# Mutating a nanobody against a Bacillus 3D domain-containing protein

The target is a 3D domain-containing protein from Bacillus, possibly just one domain of it.

Target sequence: MKTGWFHENDQWYYLDANNGGAMVTGWNRTDGKMNYFKDNGQWINTRELTVTATAYTNDPAENGYKPGQHVYTKMGDDLTANPNLKVIAVDPSVIPLGSKVYVEGYGIAEARDTGGAIKGNKIDVFISSKQESSNWGRQTVKIYVLPKN

Starting nanobody, numbered sequentially along the chain: QVQLVESGGGLVQAGGSLRLSCAASGRTSSLLATGWYRQAPGKQRELVAAILYGGATIYGDFVKGRFTISRGNAKNTVYLQMNSLSVEDTAVYYCAAQALTDRPFITLGPDDMDYWGQGTQVTVSS

Structure prediction before any mutation:
């Protein structure tokens, strides 16, 4: 049974020894790093960054807005109506808006927002629960960024 | 400074359609959002629709697919196509715009808008 990395037609694939050699697709932790595999199994090299990560909620009052309003990401996602969305705020010059990412400790997400305090190697993860947002705090994490197609 | 001028209001029968236009002039390249608000007598101003500088569109809950906001090719004009109008849609319709901010997200309440047009009356007859 073939398992592990294999190279065919200038592309890399991964066969999971713990799943009968099945070809891996999607985000998968392989050799201690978070990797991405297309639906056809083709490996895509991700860009790894170390960032400072804080959290923000969908409470309008956090930024001086009036209560009772919907809040939206800069790309138009309704965070009030969709409190479980996995989105982050980024510096677009470092992580382009629309980028699909994996954030250690937060999970699979998309860069869809910005903020004045979010510059350089800093991100802000959206967590609608105030308790969970507070528990996230301020931490240094790895983020893996898919290149845009 | 930005100036907004609405047009296209008027009287229409229930079930009918109208198209509103908002022409913007001045420093329009620094706008985060442009949209439409309405105010019926005795009611608060409420969001009808907005379009963000990146093209995303946002609608008030009462719209229910009846209205469509769009931006003209010249980018200085925003349109509101209103279909399936009912008497409850009778109001003054205002074009409004919000300047770019550094805040981490957007709200679209009337108090968050920096520029307002003079308004155009829409009256839907039964």
């Amino acid at each position: 049974m073939k398992t592990g990395w294999f190279h065919e037609n200038d592309q890399w694939y991964y066969l999971d020894a713990n799943n009968g050699g099945a070809m891996v697709t999607g985000w998968n932790r392989t050799d201690g790093k978070m990797n991405y595999f297309k639906d056809n199994g083709q490996w895509i090299n991700t860009r790894e960054l170390t960032v400072t990560a804080t959290a923000y909620t969908n409470d309008p009052a956090e930024n001086g807005y009036k209560p009772g309003q919907h809040v939206y990401t800069k790309m138009g996602d309704d965070l009030t109506a969709n409190p479980n969305l996995k989105v982050i705020a980024v510096d677009p010059s470092v992580i382009p808006l629309g980028s699909k990412v994996y954030v250690e400790g937060y999970g699979i997400a998309e860069a869809r927002d910005t903020g004045g305090a979010i510059k350089g190697n800093k991100i802000d993860v959206f967590i609608s629960s105030k308790q969970e947002s507070s528990n996230w705090g301020r931490q240094t994490v790895k983020i893996y960024v898919l290149p845009k197609n | 400074q930005v100036q907004l001028v609405e047009s296209g209001g008027g009287l229409v029968q229930a079930g009918g359609s109208l198209r509103l236009s908002c022409a913007a002039s001045g420093r329009t390249s620094s706008l985060l959002a442009t949209g439409w608000y309405r105010q019926a007598p005795g009611k608060q101003r409420e969001l009808v629709a907005a379009i963000l500088y990146g093209g995303a569109t946002i609608y008030g809950d009462f719209v229910k697919g009846r209205f469509t906001i769009s931006r003209g090719n010249a980018k200085n004009t925003v349109y509101l196509q209103m279909n399936s109008l009912s008497v409850e849609d009778t109001a003054v319709y205002y074009c409004a715009a919000q300047a770019l901010t550094d805040r981490p997200f957007i709200t679209l309440g009337p108090d968050d808008m920096d520029y307002w047009g003079q308004g155009t009356q829409v009256t839907v007859s039964s």

All structures and binding effects described here are predicted by computer, and none is measured in a laboratory.

## The middle of CDR3

What happens when the nanobody's CDR3 takes R103P and G109Y together? The pair ranks far worse than the starting design, which stays the reference. There, R103 lies against target N63 and Y65 and hydrogen-bonds to Y65 and K74, while the G109 backbone bonds to target Q69. The variant cannot be placed reliably. Either proline's rigidity or the loss of a flexible glycine could distort the loop.

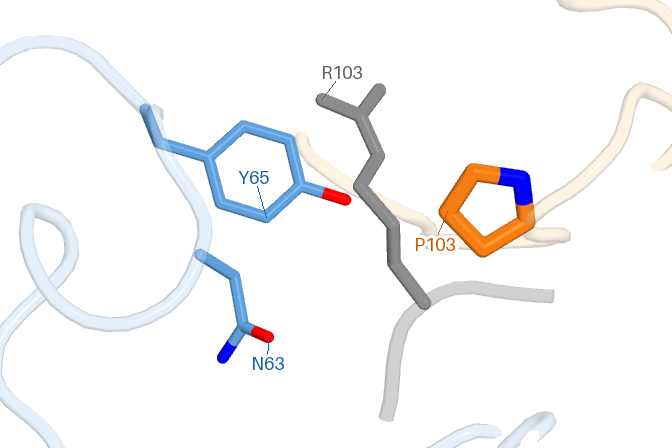
R103P overlaid on the reference pose, with the old side chain gray, the new one orange and target N63 and Y65 blue. Here and below, any dashes link polar atoms that lie close in one sampled model; only those that persist from model to model count as bonds in the text.

How does F105D fare in the same loop? It underperforms in silico. The binder's F105 nestles among target Y56, P60, N63, Y65 and V71, and with aspartate no convincing complex emerges. A small charged group probably suits this largely nonpolar patch poorly.

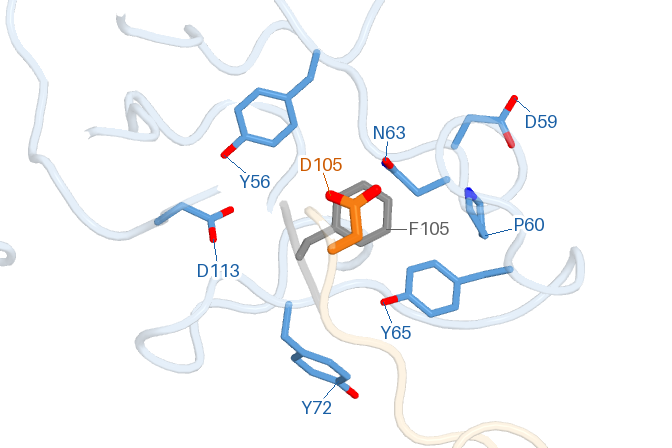
F105D overlaid on the reference pose near target Y56, P60, N63 and Y65.

What about R103W, F105S and T107N in one trial? They come out far behind in the prediction, with no dependable binding position. Serine removes the ring at 105, and asparagine replaces a threonine fitted against target Y65, Q69 and V71. Lost nonpolar contact is a plausible cause, though no mutation is isolated.

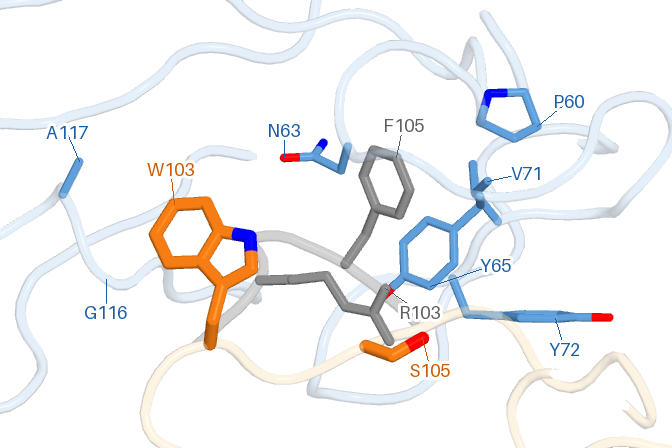
F105S and R103W overlaid on the reference pose near target N63, Y65, V71 and G116.

## The flanks of CDR3 and CDR2

What does A99L do near the start of CDR3? It outperforms in silico and becomes the reference. Neither side chain touches the target consistently. Elsewhere, binder L52 meets target K74, and binder T101 and D102 gain backbone hydrogen bonds to target G116 and A117, while R103 lets go of target Y65. Leucine may act indirectly by reshaping the loop.

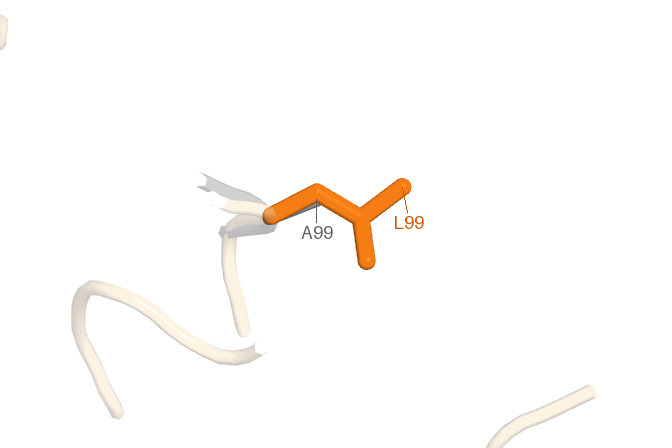
A99L, with the old binder overlaid on the new pose and no target residue close enough to draw.

How does I58F in CDR2 compare? It ranks far worse. The binder's I58 rests against target Y72, and the phenylalanine variant has no trustworthy placement. Aromatic rings can stack, but this spot may lack room for a larger, flatter side chain.

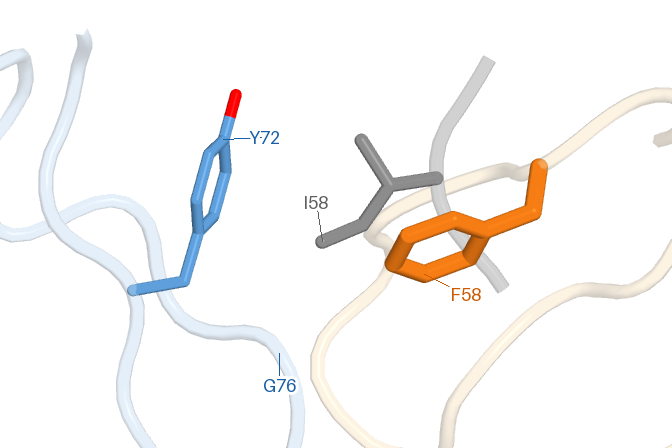
I58F beside target Y72 and G76.

What follows from D112M, late in CDR3? The design comes out behind in the prediction. D112 touches target Y65 and hydrogen-bonds to target Q69, whereas methionine finds no lasting partner. The backbone bonds gained with A99L also disappear. A short polar side chain seems better suited here.

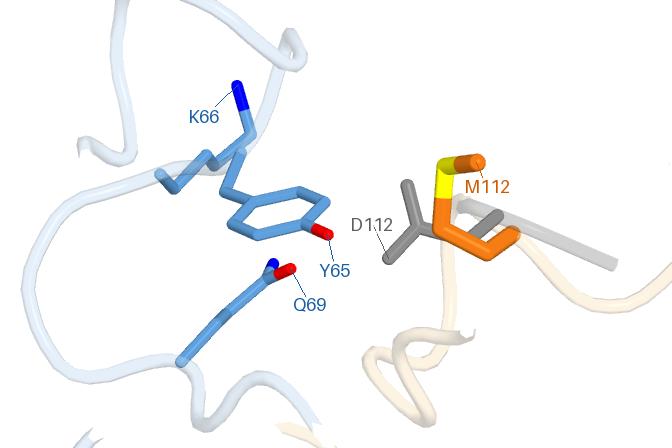
D112M near target Y65, K66 and Q69.

Back in CDR2, what is the effect of L52Y? It underperforms by a wide margin in silico. L52 leans on target K74 in the reference, but with tyrosine the modelled complex becomes uncertain. The bulkier ring may crowd the interface or neighbouring loops.

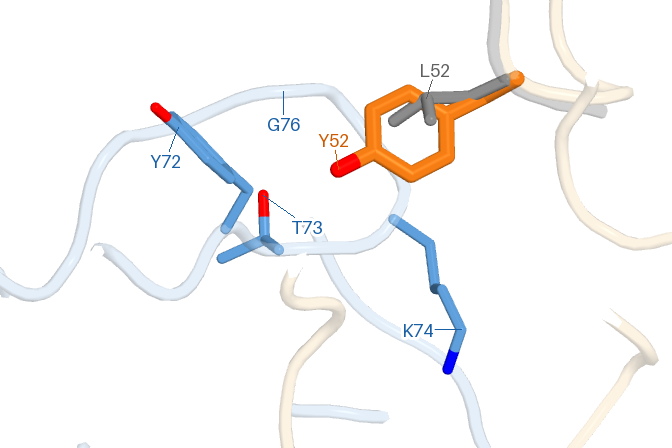
L52Y overlaid on the reference pose near target Y72, K74 and G76.

## CDR3 along target Y65 to K74

Where do I106A, D111Y and D112Y leave the design? They leave it far behind in the prediction, without a credible docking position. I106 pairs its backbone with target Y72 and touches target K74, while the aspartates cover target Y65, K66 and Q69. Alanine offers less surface, and the tyrosines remove negative charge near a lysine. Either could contribute.

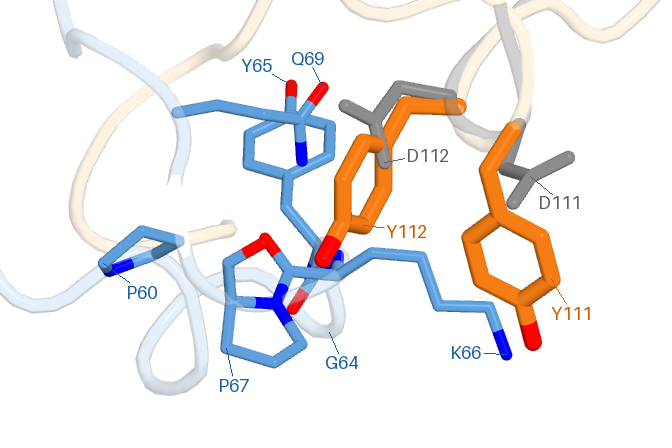
D111Y and D112Y overlaid on the reference pose near target Y65, K66 and Q69.

How do I106Y, G109Q and P110L perform together? This trial ranks far worse, and its contacts cannot be read with confidence. It enlarges the side chain beside target Y72 and K74 and replaces the glycine bonded to target Q69. P110 has no regular target partner, but may help G109 shape a turn.

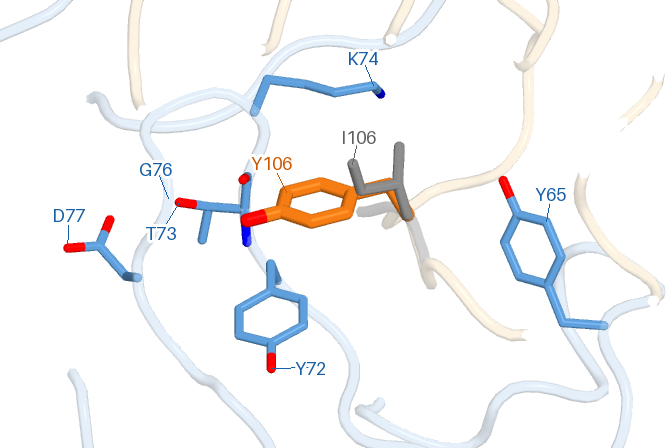
I106Y overlaid on the reference pose near target Y72, T73 and K74.

What comes of D102S, R103Y and L108F? The variant underperforms heavily in silico. In the reference, D102 bonds through its backbone to target G116 and A117, R103 reaches target E62, N63 and K74, and L108 sits against target Y72. No reliable arrangement is found for the variant, so the contacts cannot show which mutation is responsible.

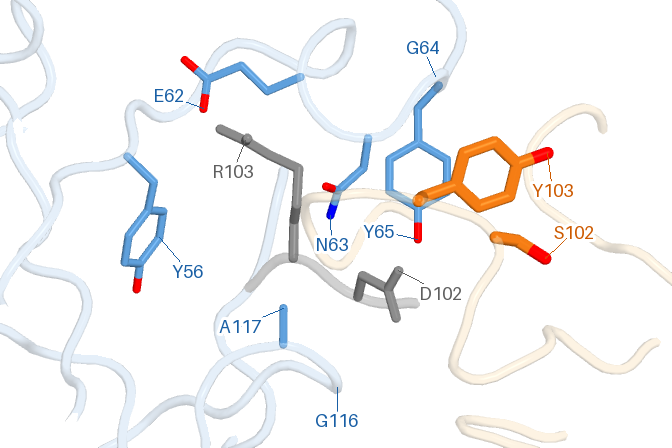
R103Y and D102S overlaid on the reference pose near target E62, N63, G116 and A117.

And T107Q on its own? It ranks worse. Glutamine keeps threonine's contacts with target Y65 and V71 and adds hydrogen bonds to the backbone of target K66 and Q69. However, the contacts gained with A99L are lost. The longer side chain may shift the loop, at a cost its new bonds do not repay.

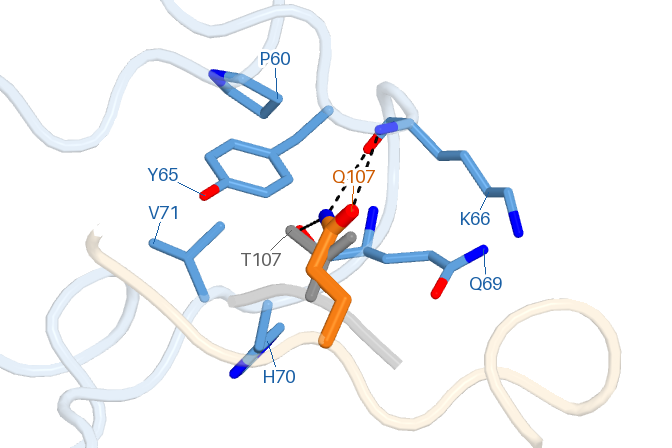
T107Q among target Y65, K66, Q69 and V71.

## Around target K74

What happens with L32E in CDR1 and R103I in CDR3? They come out ahead in the prediction, and both join A99L in the reference. Like leucine, E32 lies along target K74, but it also forms a salt bridge with it. I103 keeps the backbone bond to K74 while giving up target E62 and N63. The charge pairing is an appealing explanation, although the trial does not separate the mutations.

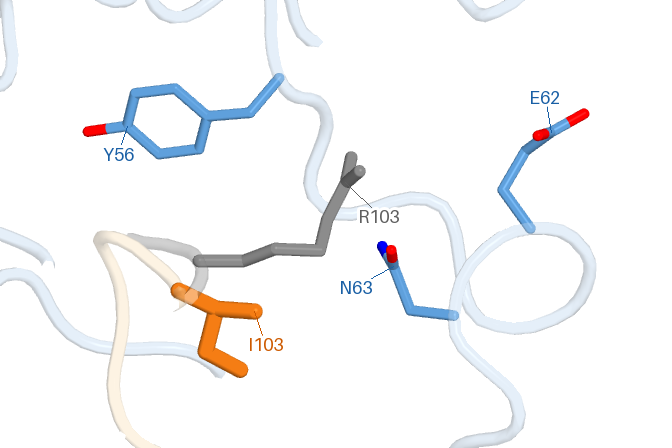
R103I near target Y56, E62 and N63.

How does the binder respond to I106V? It underperforms in silico. Valine, a carbon shorter, keeps the backbone bond to target Y72 and the contact with target K74, but no longer nestles against Y72. Backbone bonds from binder T101 to target G116 and from D102 to A117 also go. In this setting, the smaller residue may fit more loosely.

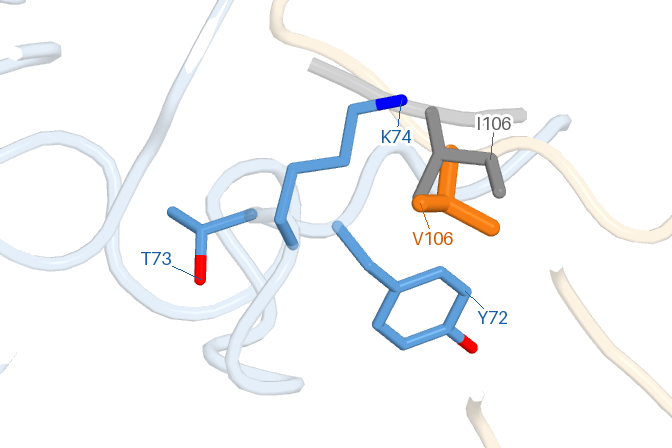
I106V beside target Y72, T73 and K74.

What does I103W bring? It ranks worse than the reference. Tryptophan retains the backbone bond to target K74, but its large ring gains no contact. Binder L52 loses target K74 and binder P104 loses target D124, which suggests an indirect cost without fully explaining it.

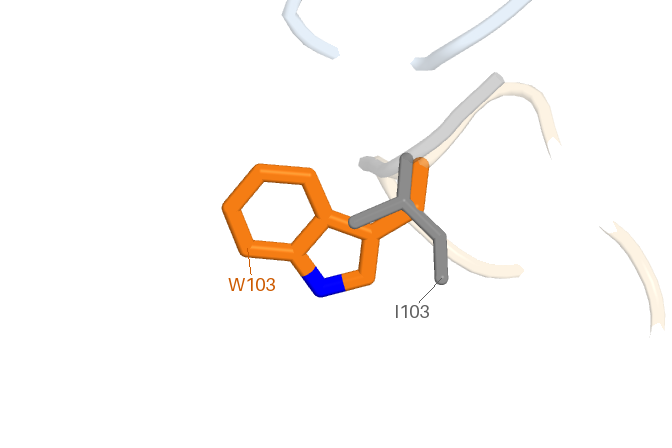
I103W, with no target residue close enough to draw.

## Target Y56, V71 and their surroundings

What if L99A and I103R, which restore starting residues, accompany F105I? The variant comes out about level in the prediction, and the reference stands. I105 touches target Y56, N63 and V71 but not Y65, while R103 regains target N63 and Y65. The contacts that arrived with A99L vanish, so gains and losses may cancel.

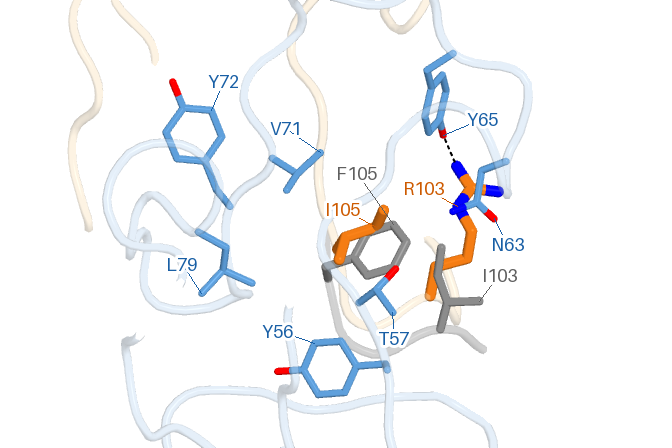
F105I and I103R near target Y56, N63, Y65 and V71.

How does F105L alone fare? It outperforms in silico and is carried into the reference. Leucine keeps target Y56 and V71, drops N63 and Y65, and gains a hydrogen bond from its backbone to target D113. A smaller hydrophobic side chain may let the loop settle more comfortably.

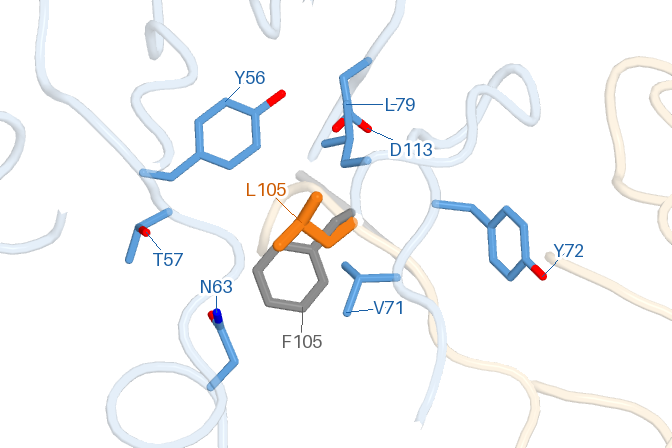
F105L near target Y56, N63, V71 and D113.

What does L105I, a swap between isomers, do? It comes out behind in the prediction. Isoleucine retains the contacts with target Y56, V71 and D113 and even adds Y65, so the contacts do not explain the result. Branching closer to the backbone may fit less well.

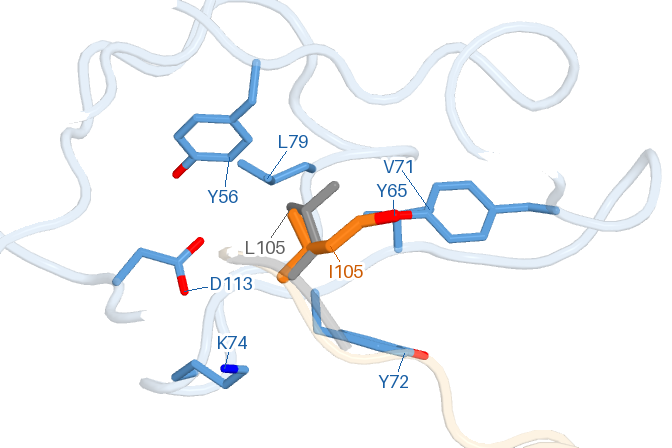
L105I near target Y56, Y65, V71 and D113.

How does G54Y in CDR2 perform alongside I103S and I106V? The combination ranks better and becomes the reference. Where glycine makes no lasting contact, Y54 reaches target K74, L97 and T114. S103 keeps the backbone bond to K74, and V106 here preserves isoleucine's contacts with target Y72 and K74. Since I106V alone underperforms in an earlier design, the tyrosine is a plausible contributor, but its effect is not isolated.

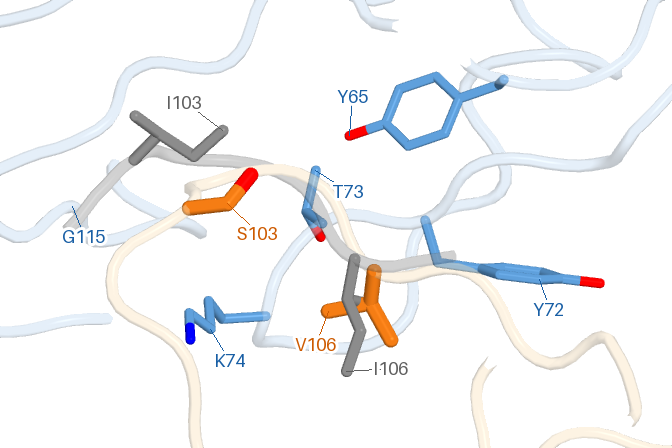
I106V and I103S near target Y65, Y72, K74 and G115.

## The whole interface

The best design overall carries L32E, G54Y, A99L, R103S, F105L and I106V, and it ranks far better than the start, with a confidently predicted interface.

Final nanobody: QVQLVESGGGLVQAGGSLRLSCAASGRTSSLEATGWYRQAPGKQRELVAAILYYGATIYGDFVKGRFTISRGNAKNTVYLQMNSLSVEDTAVYYCAAQLLTDSPLVTLGPDDMDYWGQGTQVTVSS

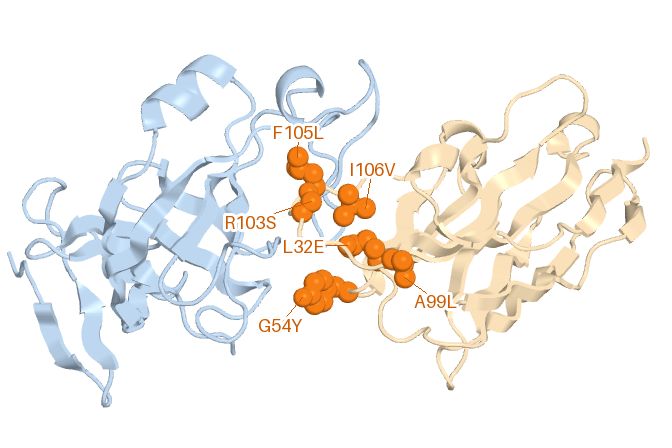
The final complex, with the target pale blue, the binder pale orange and the side chains that differ from the start as orange spheres.

What does this target want from a binder? The predictions favor a CDR3 whose backbone bonds to target G116, K74 and Y72 through binder positions 102, 103 and 106. At 105 they favor a hydrophobic side chain against target Y56 and V71, with leucine ahead of phenylalanine and isoleucine. Position 106 suits isoleucine or, in the final setting, valine. Compact T107 and acidic D111 and D112 match the target stretch from Y65 to V71, while L99 appears to help indirectly.

Around target K74, the best design offers an acid at 32 and a tyrosine at 54, though each is tested only alongside other mutations. Position 103 keeps its backbone bond with arginine, isoleucine or serine.

The predictions disfavor aspartate at 105, methionine at 112, glutamine at 107, and the aromatic replacements tried at 52, 58 and 103. Combinations that replace G109 also fall far behind. Extra contacts alone do not ensure better predicted binding, so each mutation is best judged by its effect on the whole interface.